# Antibody Fv design against an HTH arsR-type domain-containing protein

The target is an HTH arsR-type domain-containing protein from unclassified Candidatus Saccharibacteria.

Target sequence (residues written without a prefix): MMNVRQVEKIVKGFANRRRIQILMIIENNPGITLYEIAQKAKIRFRNASEHTRKLAEAELIVKKYKAQTVEHRLTDRGRKALKFCRIIE

Starting Fv (heavy chain H: and light chain L:, each numbered sequentially): VH: QVQLQQSGPELVKPGASVKMSCKASGYTFTSYFIGWVKQRTGQGLEWIGEIVPRYGITYYNEKFKDKATLTADKSSNTAYMQLSSLTSEDSAVYFCAREDPRPSRGMDYWGQGTTVTVSS VL: DIELTQSPASLSASVGETVTITCRASGNADNNIAWYQQKQGKSPQLLVYKASNLADGVPSRFSGSGSGTQYSLKINSLQPEDFGSYYCQHDSEELTSTFGGGTKLEIK

Folding the sequences together gives this model.
């Protein structure tokens, strides 16, 4: 049976044009840093930080912490979210 | 006790450069951002740009992109702004202010301002 | 880039009155509006962020409201220390921030 609360959390995580953009950026650049995400999305660093925080909370991406930076990769759920977006486009 | 202490007034000649400082205390400097604002006498506020001190990342208002250079020194908890090729239009008070790393939280603590006077 | 138009440019009022200052955005500001007070010769101070959230230490007689392109700052029961200039600010995620032209609130 579908857990509708969990599904709501996941959908809210990517129901935003910038977060969909960021998912595509991460898909095309596994291990990308926050600064690189901000540059490719043409948004400020703090806004990229907020969007990636929301994506991570929804388990659409994982963050890997390095000494001076954070690397971003899609989860399986993140890949499925993008597939859904392409289906309904 | 968050404080931003700015450097003293500057009297400079046209064509010169000036570098002012903004020393932070009472909080973890690398956990917040520093924005810069210009105010000419009797005029409103203009956003110049911001710096992310942890990484040295900067963003500029297009109007100031070729005028201002923002830097930060994490070891001294100090942000800097350099203004180049000064003209009379650059005579103003310049403020630094702290910005939350989360978006749209405003500029919550301000320095006292540095007055720059460009005289012929 | 969103331009902000504040109105009125200046306003005279008496202690105890209620005043409203408006900030109109040229496009949807998505509640990313902050309000500042600047007393003569002083630094600005944050009053409101995200359109309606009162900053720490700001008296409850100040309130912000609005959505879309129309935003307001309301000051109930003016006090002597409330006279000065007020600015709205839009914080765009697309690389810039913009201030409104300001509203000067003078004692009548």
């Amino acid at each position: 049976m579908m857990n509708v609360r969990q599904v709501e959390k996941i959908v809210k995580g990517f129901a935003n044009r910038r977060r969909i953009q960021i998912l595509m950026i991460i898909e095309n650049n596994p291990g990308i840093t926050l600064y690189e995400i901000a540059q490719k999305a043409k948004i400020r660093f703090r806004n990229a930080s907020e969007h990636t925080r929301k994506l991570a909370e929804a388990e659409l991406i994982v963050k890997k912490y390095k000494a001076q930076t954070v690397e971003h990769r899609l989860t399986d759920r993140g890949r499925k979210a993008l597939k859904f977006c392409r289906i309904i486009e | 006790q968050v404080q931003l202490q700015q450097s003293g007034p500057e009297l400079v000649k046209p064509g010169a450069s000036v570098k002012m400082s903004c020393k932070a205390s009472g909080y973890t400097f690398t956990s917040y951002f520093i924005g810069w604002v210009k105010q000419r006498t009797g005029q409103g506020l203009e956003w110049i740009g911001e710096i992310v001190p942890r990484y040295g990342i900067t963003y500029y208002n297009e109007k100031f992109k070729d005028k201002a250079t923002l830097t930060a020194d994490k070891s001294s908890n100090t942000a800097y702004m350099q203004l180049s090729s000064l003209t009379s239009e650059d005579s103003a008070v310049y403020f630094c202010a702290r910005e939350d790393p989360r978006p749209s939280r405003g500029m919550d603590y301000w320095g006292q301002g540095t007055t720059v006077t460009v005289s012929s | 880039d969103i331009e902000l138009t504040q109105s009125p440019a200046s306003l005279s009022a008496s202690v105890g009155e209620t005043v409203t200052i408006t900030c109109r955005a040229s496009g949807n500001a998505d509640n990313n509006i902050a309000w500042y007070q600047q007393k003569q010769g002083k630094s600005p101070q944050l009053l409101v962020y995200k359109a309606s959230n009162l900053a720490d230490g700001v008296p409850s007689r100040f309130s912000g409201s609005g959505s879309g392109t129309q935003y307001s700052l309301k000051i109930n029961s003016l006090q002597p220390e409330d006279f000065g200039s007020y600015y709205c600010q839009h914080d765009s995620e697309e690389l810039t921030s913009t201030f409104g032209g300001g509203t000067k609130l003078e004692i009548k």

All structures and binding outcomes here are computed predictions, not measurements.

Trial 1. The complex with the H:Val52Pro and L:Asp91Ser variant is predicted to be far weaker than with the starting design, which remains the running best. Originally, H:Val52 rests against target Phe45 and L:Asp91 forms a salt bridge with target Arg44. The variant has no reliable pose, so its contacts cannot be read. Serine removes a negative charge and proline may distort CDR-H2; either could be responsible.

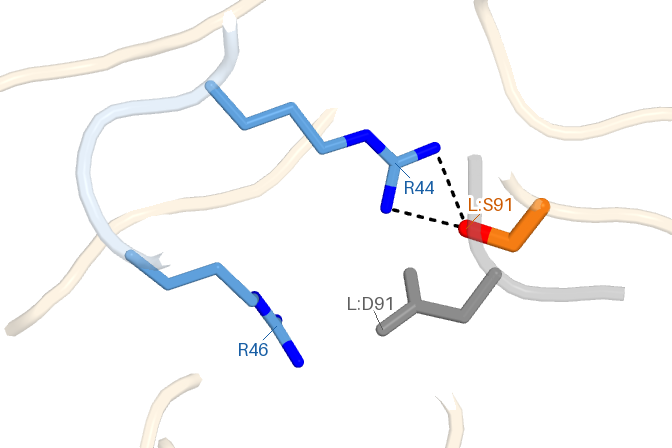
L:Asp91Ser near target Arg44 and Arg46, with the old side chain in gray, the new one in orange and target residues in blue. Dashes in these pictures mark polar contacts in a single prediction; the description keeps to bonds found in a majority of the models.

Trial 2. The binder with L:Asp91Glu and L:Leu95Ile is a stronger predicted hit and becomes the running best. The longer acid at L:91 switches its salt bridge from target Arg44 to Arg46. L:Leu95 lay against target Lys42, Ile43 and Arg44, whereas isoleucine packs against Ile43 and hydrogen-bonds to Arg44 through its backbone. Arg44 also gains packing from framework residue H:Trp47 and a hydrogen bond from L:Ser97. Together, the substitutions seem to engage both arginines more fully.

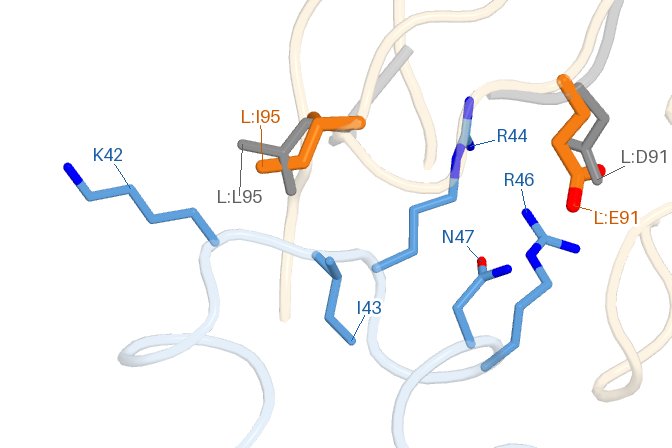
L:Leu95Ile and L:Asp91Glu with target Lys42, Ile43, Arg44, Arg46 and Asn47.

Trial 3. Under H:Tyr55Trp and L:Glu93Ala, the modelled interaction is strongly disfavoured. Tryptophan meets target Phe45 as tyrosine did. L:Glu93 had a salt bridge to target Arg18, a hydrogen bond to His51 and packing against Arg18, Ile43 and Asn47; alanine retains only the Asn47 contact and the backbone-to-backbone bond with Arg44. H:Asp100 also loses a backbone hydrogen bond to target Arg46. Shortening the well-connected glutamate is the likelier cause, though the bulkier ring may contribute.

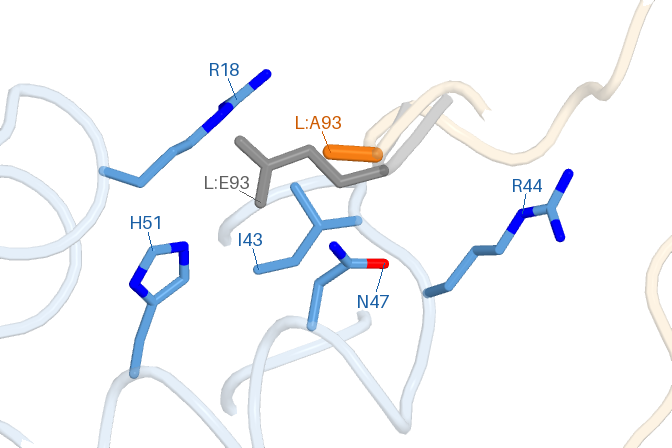
L:Glu93Ala with target Arg18, Ile43, Arg44, Asn47 and His51.

Trial 4. Under H:Glu99Lys and L:Glu91Gln, the interface is expected to become much weaker. Both glutamates formed salt bridges with target Arg46, and the variant cannot be placed on the target with confidence. Neutralising one acid and reversing the other's charge probably makes this site inhospitable to arginine.

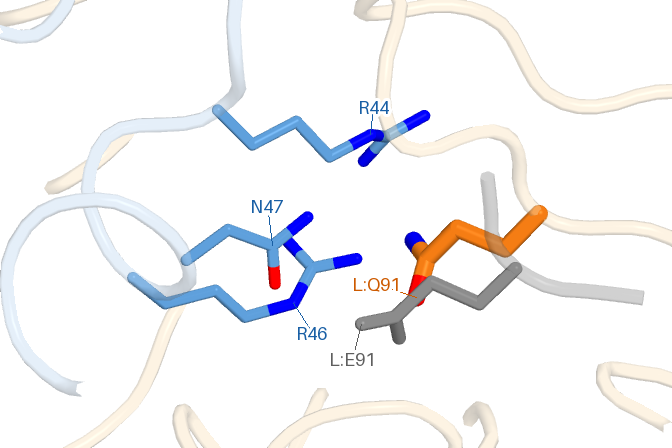
L:Glu91Gln with target Arg44, Arg46 and Asn47.

Trial 5. With H:Pro101Tyr and L:Glu91Asp, the binder is predicted to grip the target worse. Proline and tyrosine at H:101 both only graze target Arg46. L:Asp91 pairs with Arg44 as well as Arg46, but the hydrogen bonds to Arg44 from the L:Ile95 backbone and L:Ser97 disappear. The extra salt bridge may not offset those losses, and removing proline could also loosen CDR-H3.

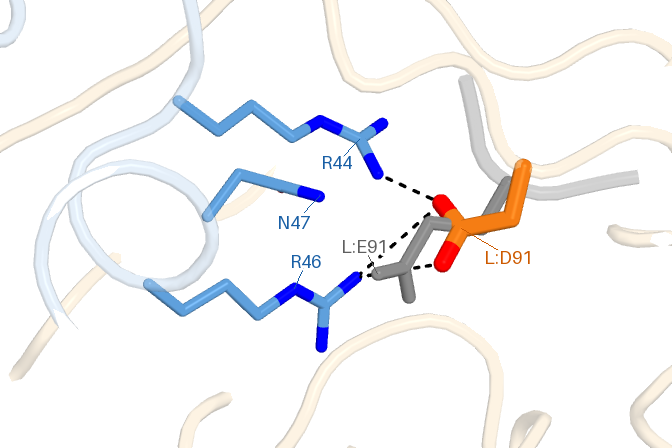
L:Glu91Asp with target Arg44, Arg46 and Asn47.

Trial 6. The H:Tyr55Asp and H:Tyr59Leu variant is computed to bind far less tightly than the running best. Both tyrosines packed against target Phe45, and H:Tyr59 also hydrogen-bonded to its backbone. Aspartate now hardly reaches Phe45, and leucine keeps only the contact with target Arg44. L:Glu91 gains packing against Arg44 while L:Ile95 loses its backbone bond to it. Stripping the nonpolar cover from Phe45 plausibly explains the drop.

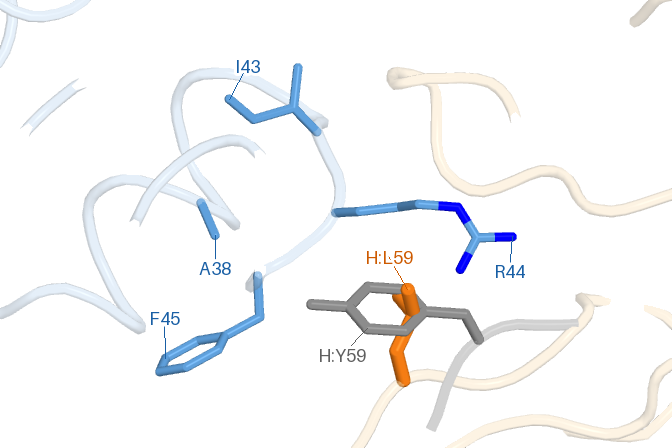
H:Tyr59Leu with target Ala38, Ile43, Arg44 and Phe45.

Trial 7. The binder with H:Glu99Gln and L:Ser97Ala is a weaker predicted hit than the running best. Glutamine still lies against target Arg46 but cannot form the salt bridge, and alanine lacks the hydroxyl that bonded to target Arg44. The H:Asp100 backbone bond to Arg46 also goes, as does the hold of L:Glu93 on target Arg18. Keeping roughly the same shape appears insufficient without the polar interactions.

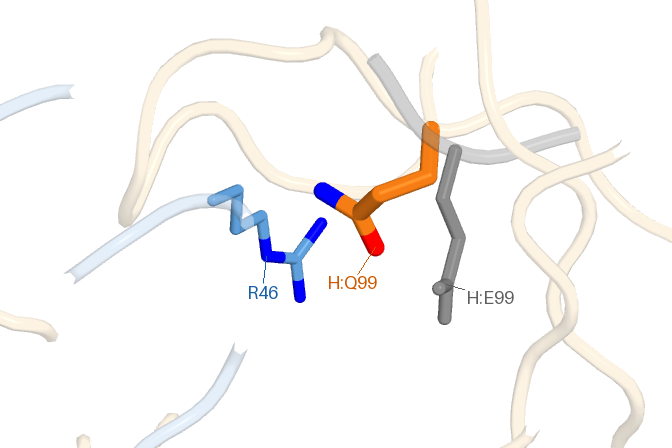
H:Glu99Gln beside target Arg46.

Trial 8. Under H:Tyr59Leu and L:Glu94Met, the predicted interaction is disfavoured. Leucine again contacts target Arg44 but gives up Phe45, and L:Ile95 again loses its backbone bond to Arg44. L:Glu94 formed salt bridges with target Arg17 and Arg18, whereas methionine only brushes Arg18, Lys42 and Ile43. A neutral side chain seems poorly suited to this basic patch, though either substitution could account for the decline.

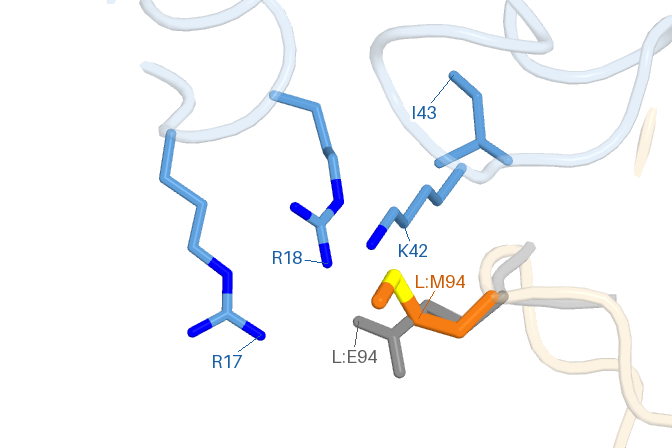
L:Glu94Met with target Arg17, Arg18, Lys42 and Ile43.

Trial 9. Under H:Phe33Glu and H:Arg102Lys, the modelled interface becomes stronger, and this variant is the new running best. In CDR-H1, glutamate preserves phenylalanine's packing against target Arg46 and adds a salt bridge. H:102 stays marginal to Arg46, and H:Val52 regains contact with target Phe45. The gain comes despite lost packing by H:Trp47 on Arg44 and H:Glu99 on Arg46, and a lost backbone bond from H:Asp100 to Arg46. The added charge pairing is the likeliest explanation, although it is not tested alone.

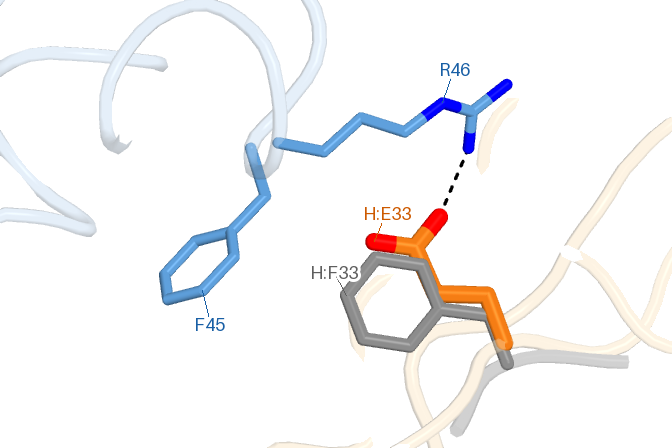
H:Phe33Glu with target Phe45 and Arg46.

Trial 10. With H:Tyr59Met and L:Thr96Ser, the binder is predicted to grip the target better, so both are carried forward. In the preceding design, H:Tyr59 packs against target Arg44 and meets Phe45 only through a hydrogen bond to its backbone. Methionine gives up that bond but packs against both residues, perhaps because its flexible, unbranched chain reaches where leucine could not. L:96 keeps its backbone bond to Arg44, L:Ile95 loses its own, and H:Trp47 returns to Arg44. The share due to each substitution is unresolved.

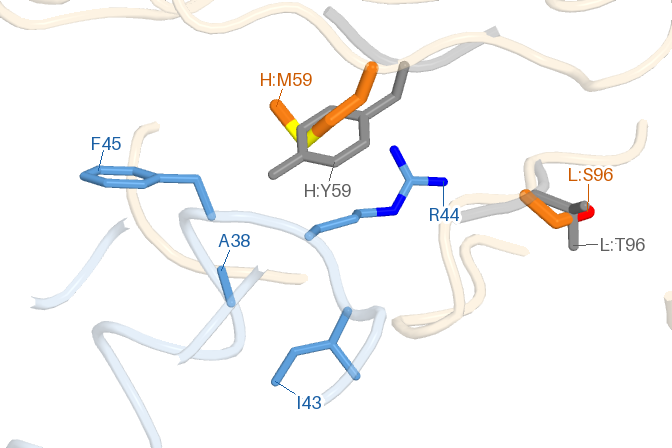
H:Tyr59Met and L:Thr96Ser with target Ala38, Ile43, Arg44 and Phe45.

Trial 11. The H:Asp100Glu and H:Ser104Gly variant is predicted to bind about as tightly as the running best, which stays in place. Either acid at H:100 only skims target Arg46, and H:104 has no lasting contact before or after. L:Ile95 picks up packing against target Lys42 without evident benefit.

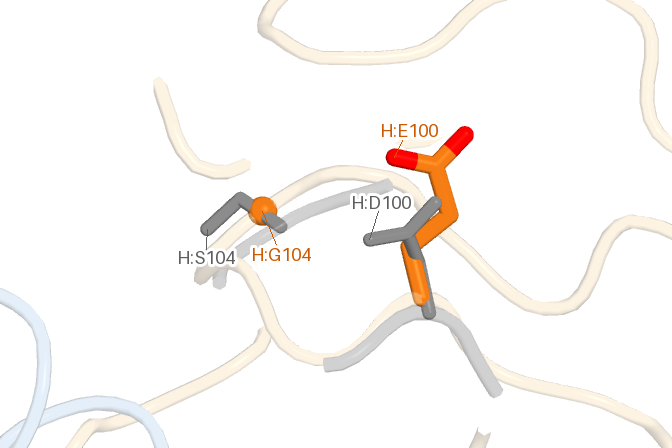
H:Asp100Glu and H:Ser104Gly, with no target residue near enough to draw.

Trial 12. The binder with H:Ser31Asp and H:Asp100Glu is a comparable predicted hit to the running best and is not adopted. H:31 remains without a steady target contact, and H:100 remains at the fringe of target Arg46. Extra negative charge apparently offers little without a partner in reach.

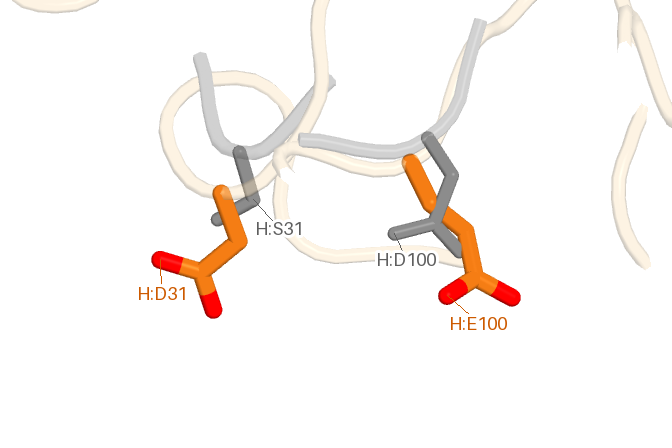
H:Asp100Glu and H:Ser31Asp, with no target residue close enough to show.

Trial 13. Under H:Lys102Tyr and L:Ser96Arg, the computed interaction is heavily disfavoured. Lysine scarcely met target Arg46, while tyrosine packs against target Glu50 and Arg53. Arginine at L:96 loses the backbone bond to target Arg44, which also loses its contacts with L:Ile95 and L:Ser97. L:Glu93 shifts its packing from target Arg18 to His51. Although H:Glu99 gains a salt bridge to Arg44, a bulky positive residue beside that arginine probably unsettles CDR-L3.

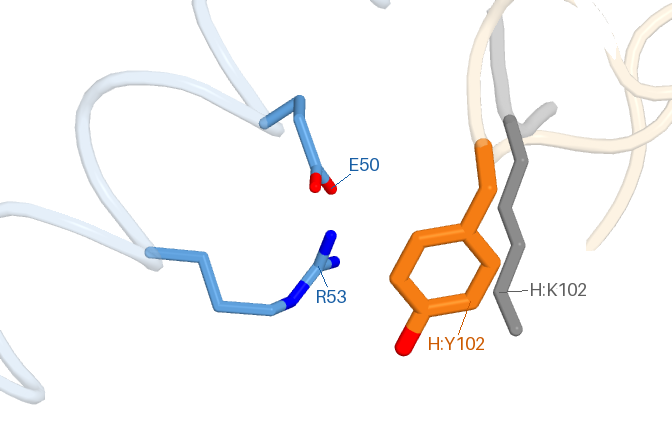
H:Lys102Tyr with target Glu50 and Arg53.

Trial 14. Under H:Tyr55Arg and L:Ile95Leu, the interface is expected to become weaker. Arginine abandons tyrosine's packing against target Phe45 and hydrogen-bonds to the backbone of target Gln68. Leucine contacts target Ile43 and Arg44 just as isoleucine did, so the lost aromatic contact is the more visible cause.

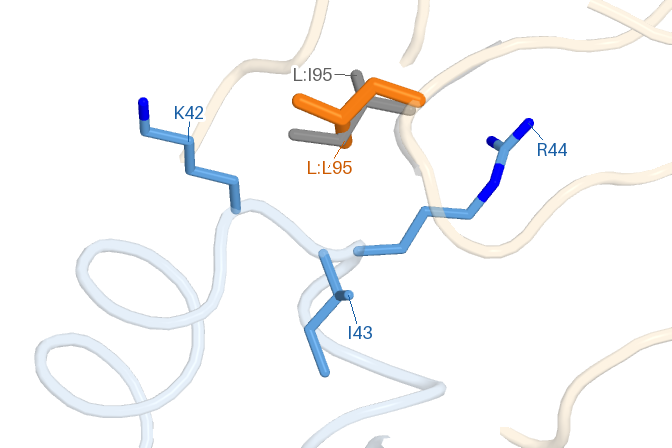
L:Ile95Leu with target Lys42, Ile43 and Arg44.

Trial 15. With H:Tyr55Ile and H:Pro103Val, the binder is predicted to grip the target far worse. Isoleucine still meets target Phe45, though H:Val52 no longer does. H:Pro103 nestled against target Arg46, Asn47 and Glu50, whereas valine makes only glancing contact with Arg46 and Arg53. L:Glu93 shifts its packing from target Arg18 to His51, and L:Ser97 loses its bond to Arg44. Proline may hold CDR-H3 in shape against the helix, but the loss of the H:55 ring could matter too.

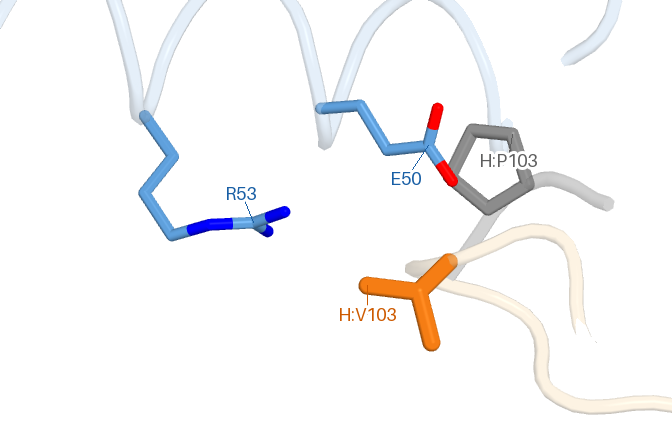
H:Pro103Val with target Glu50 and Arg53, the old binder overlaid on the new pose.

The best design overall comes from trial 10 and carries H:Phe33Glu, H:Tyr59Met, H:Arg102Lys, L:Asp91Glu, L:Leu95Ile and L:Thr96Ser. It is predicted to bind far better than the starting Fv, with a confidently modelled interface.

Final sequence: VH: QVQLQQSGPELVKPGASVKMSCKASGYTFTSYEIGWVKQRTGQGLEWIGEIVPRYGITMYNEKFKDKATLTADKSSNTAYMQLSSLTSEDSAVYFCAREDPKPSRGMDYWGQGTTVTVSS VL: DIELTQSPASLSASVGETVTITCRASGNADNNIAWYQQKQGKSPQLLVYKASNLADGVPSRFSGSGSGTQYSLKINSLQPEDFGSYYCQHESEEISSTFGGGTKLEIK

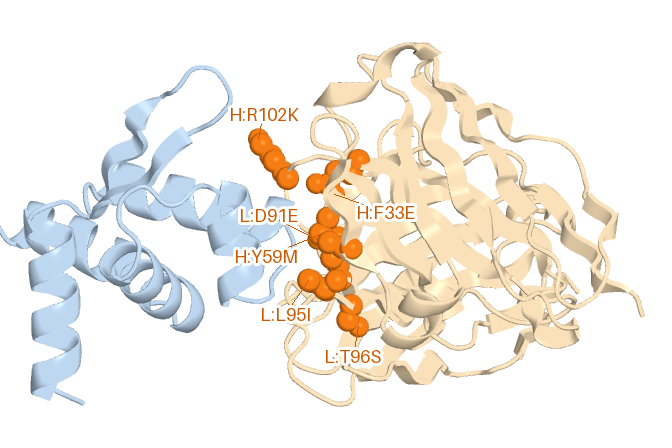
The whole final complex, with the target in pale blue, the binder in pale orange and side chains that differ from the start as orange spheres.

The predictions favour a binder that surrounds target Arg44 and Arg46 with acids and covers Phe45 with nonpolar side chains. Arg46 pairs with glutamates at H:33, H:50, H:99 and L:91. Arg44 takes a salt bridge from H:Glu50, packing from H:Trp47, H:Met59 and L:Ile95, and hydrogen bonds from L:Ser97 and the backbones of L:92, L:93 and L:96. Phe45 is covered by H:Val52, H:Tyr55, H:Ile57 and H:Met59. At the edges, the models favour glutamates at L:93 and L:94 facing target Arg18, and proline at H:103 against the helix bearing Asn47.

Because every trial pairs two substitutions, the cautions for single positions are inferences. The predictions argue against neutralising or reversing the contacting acids, crowding Arg44 with a large positive residue, placing leucine at H:59, or replacing H:Tyr55 or H:Pro103. The changes tried at the peripheral positions H:31, H:100 and H:104 bring no clear predicted gain.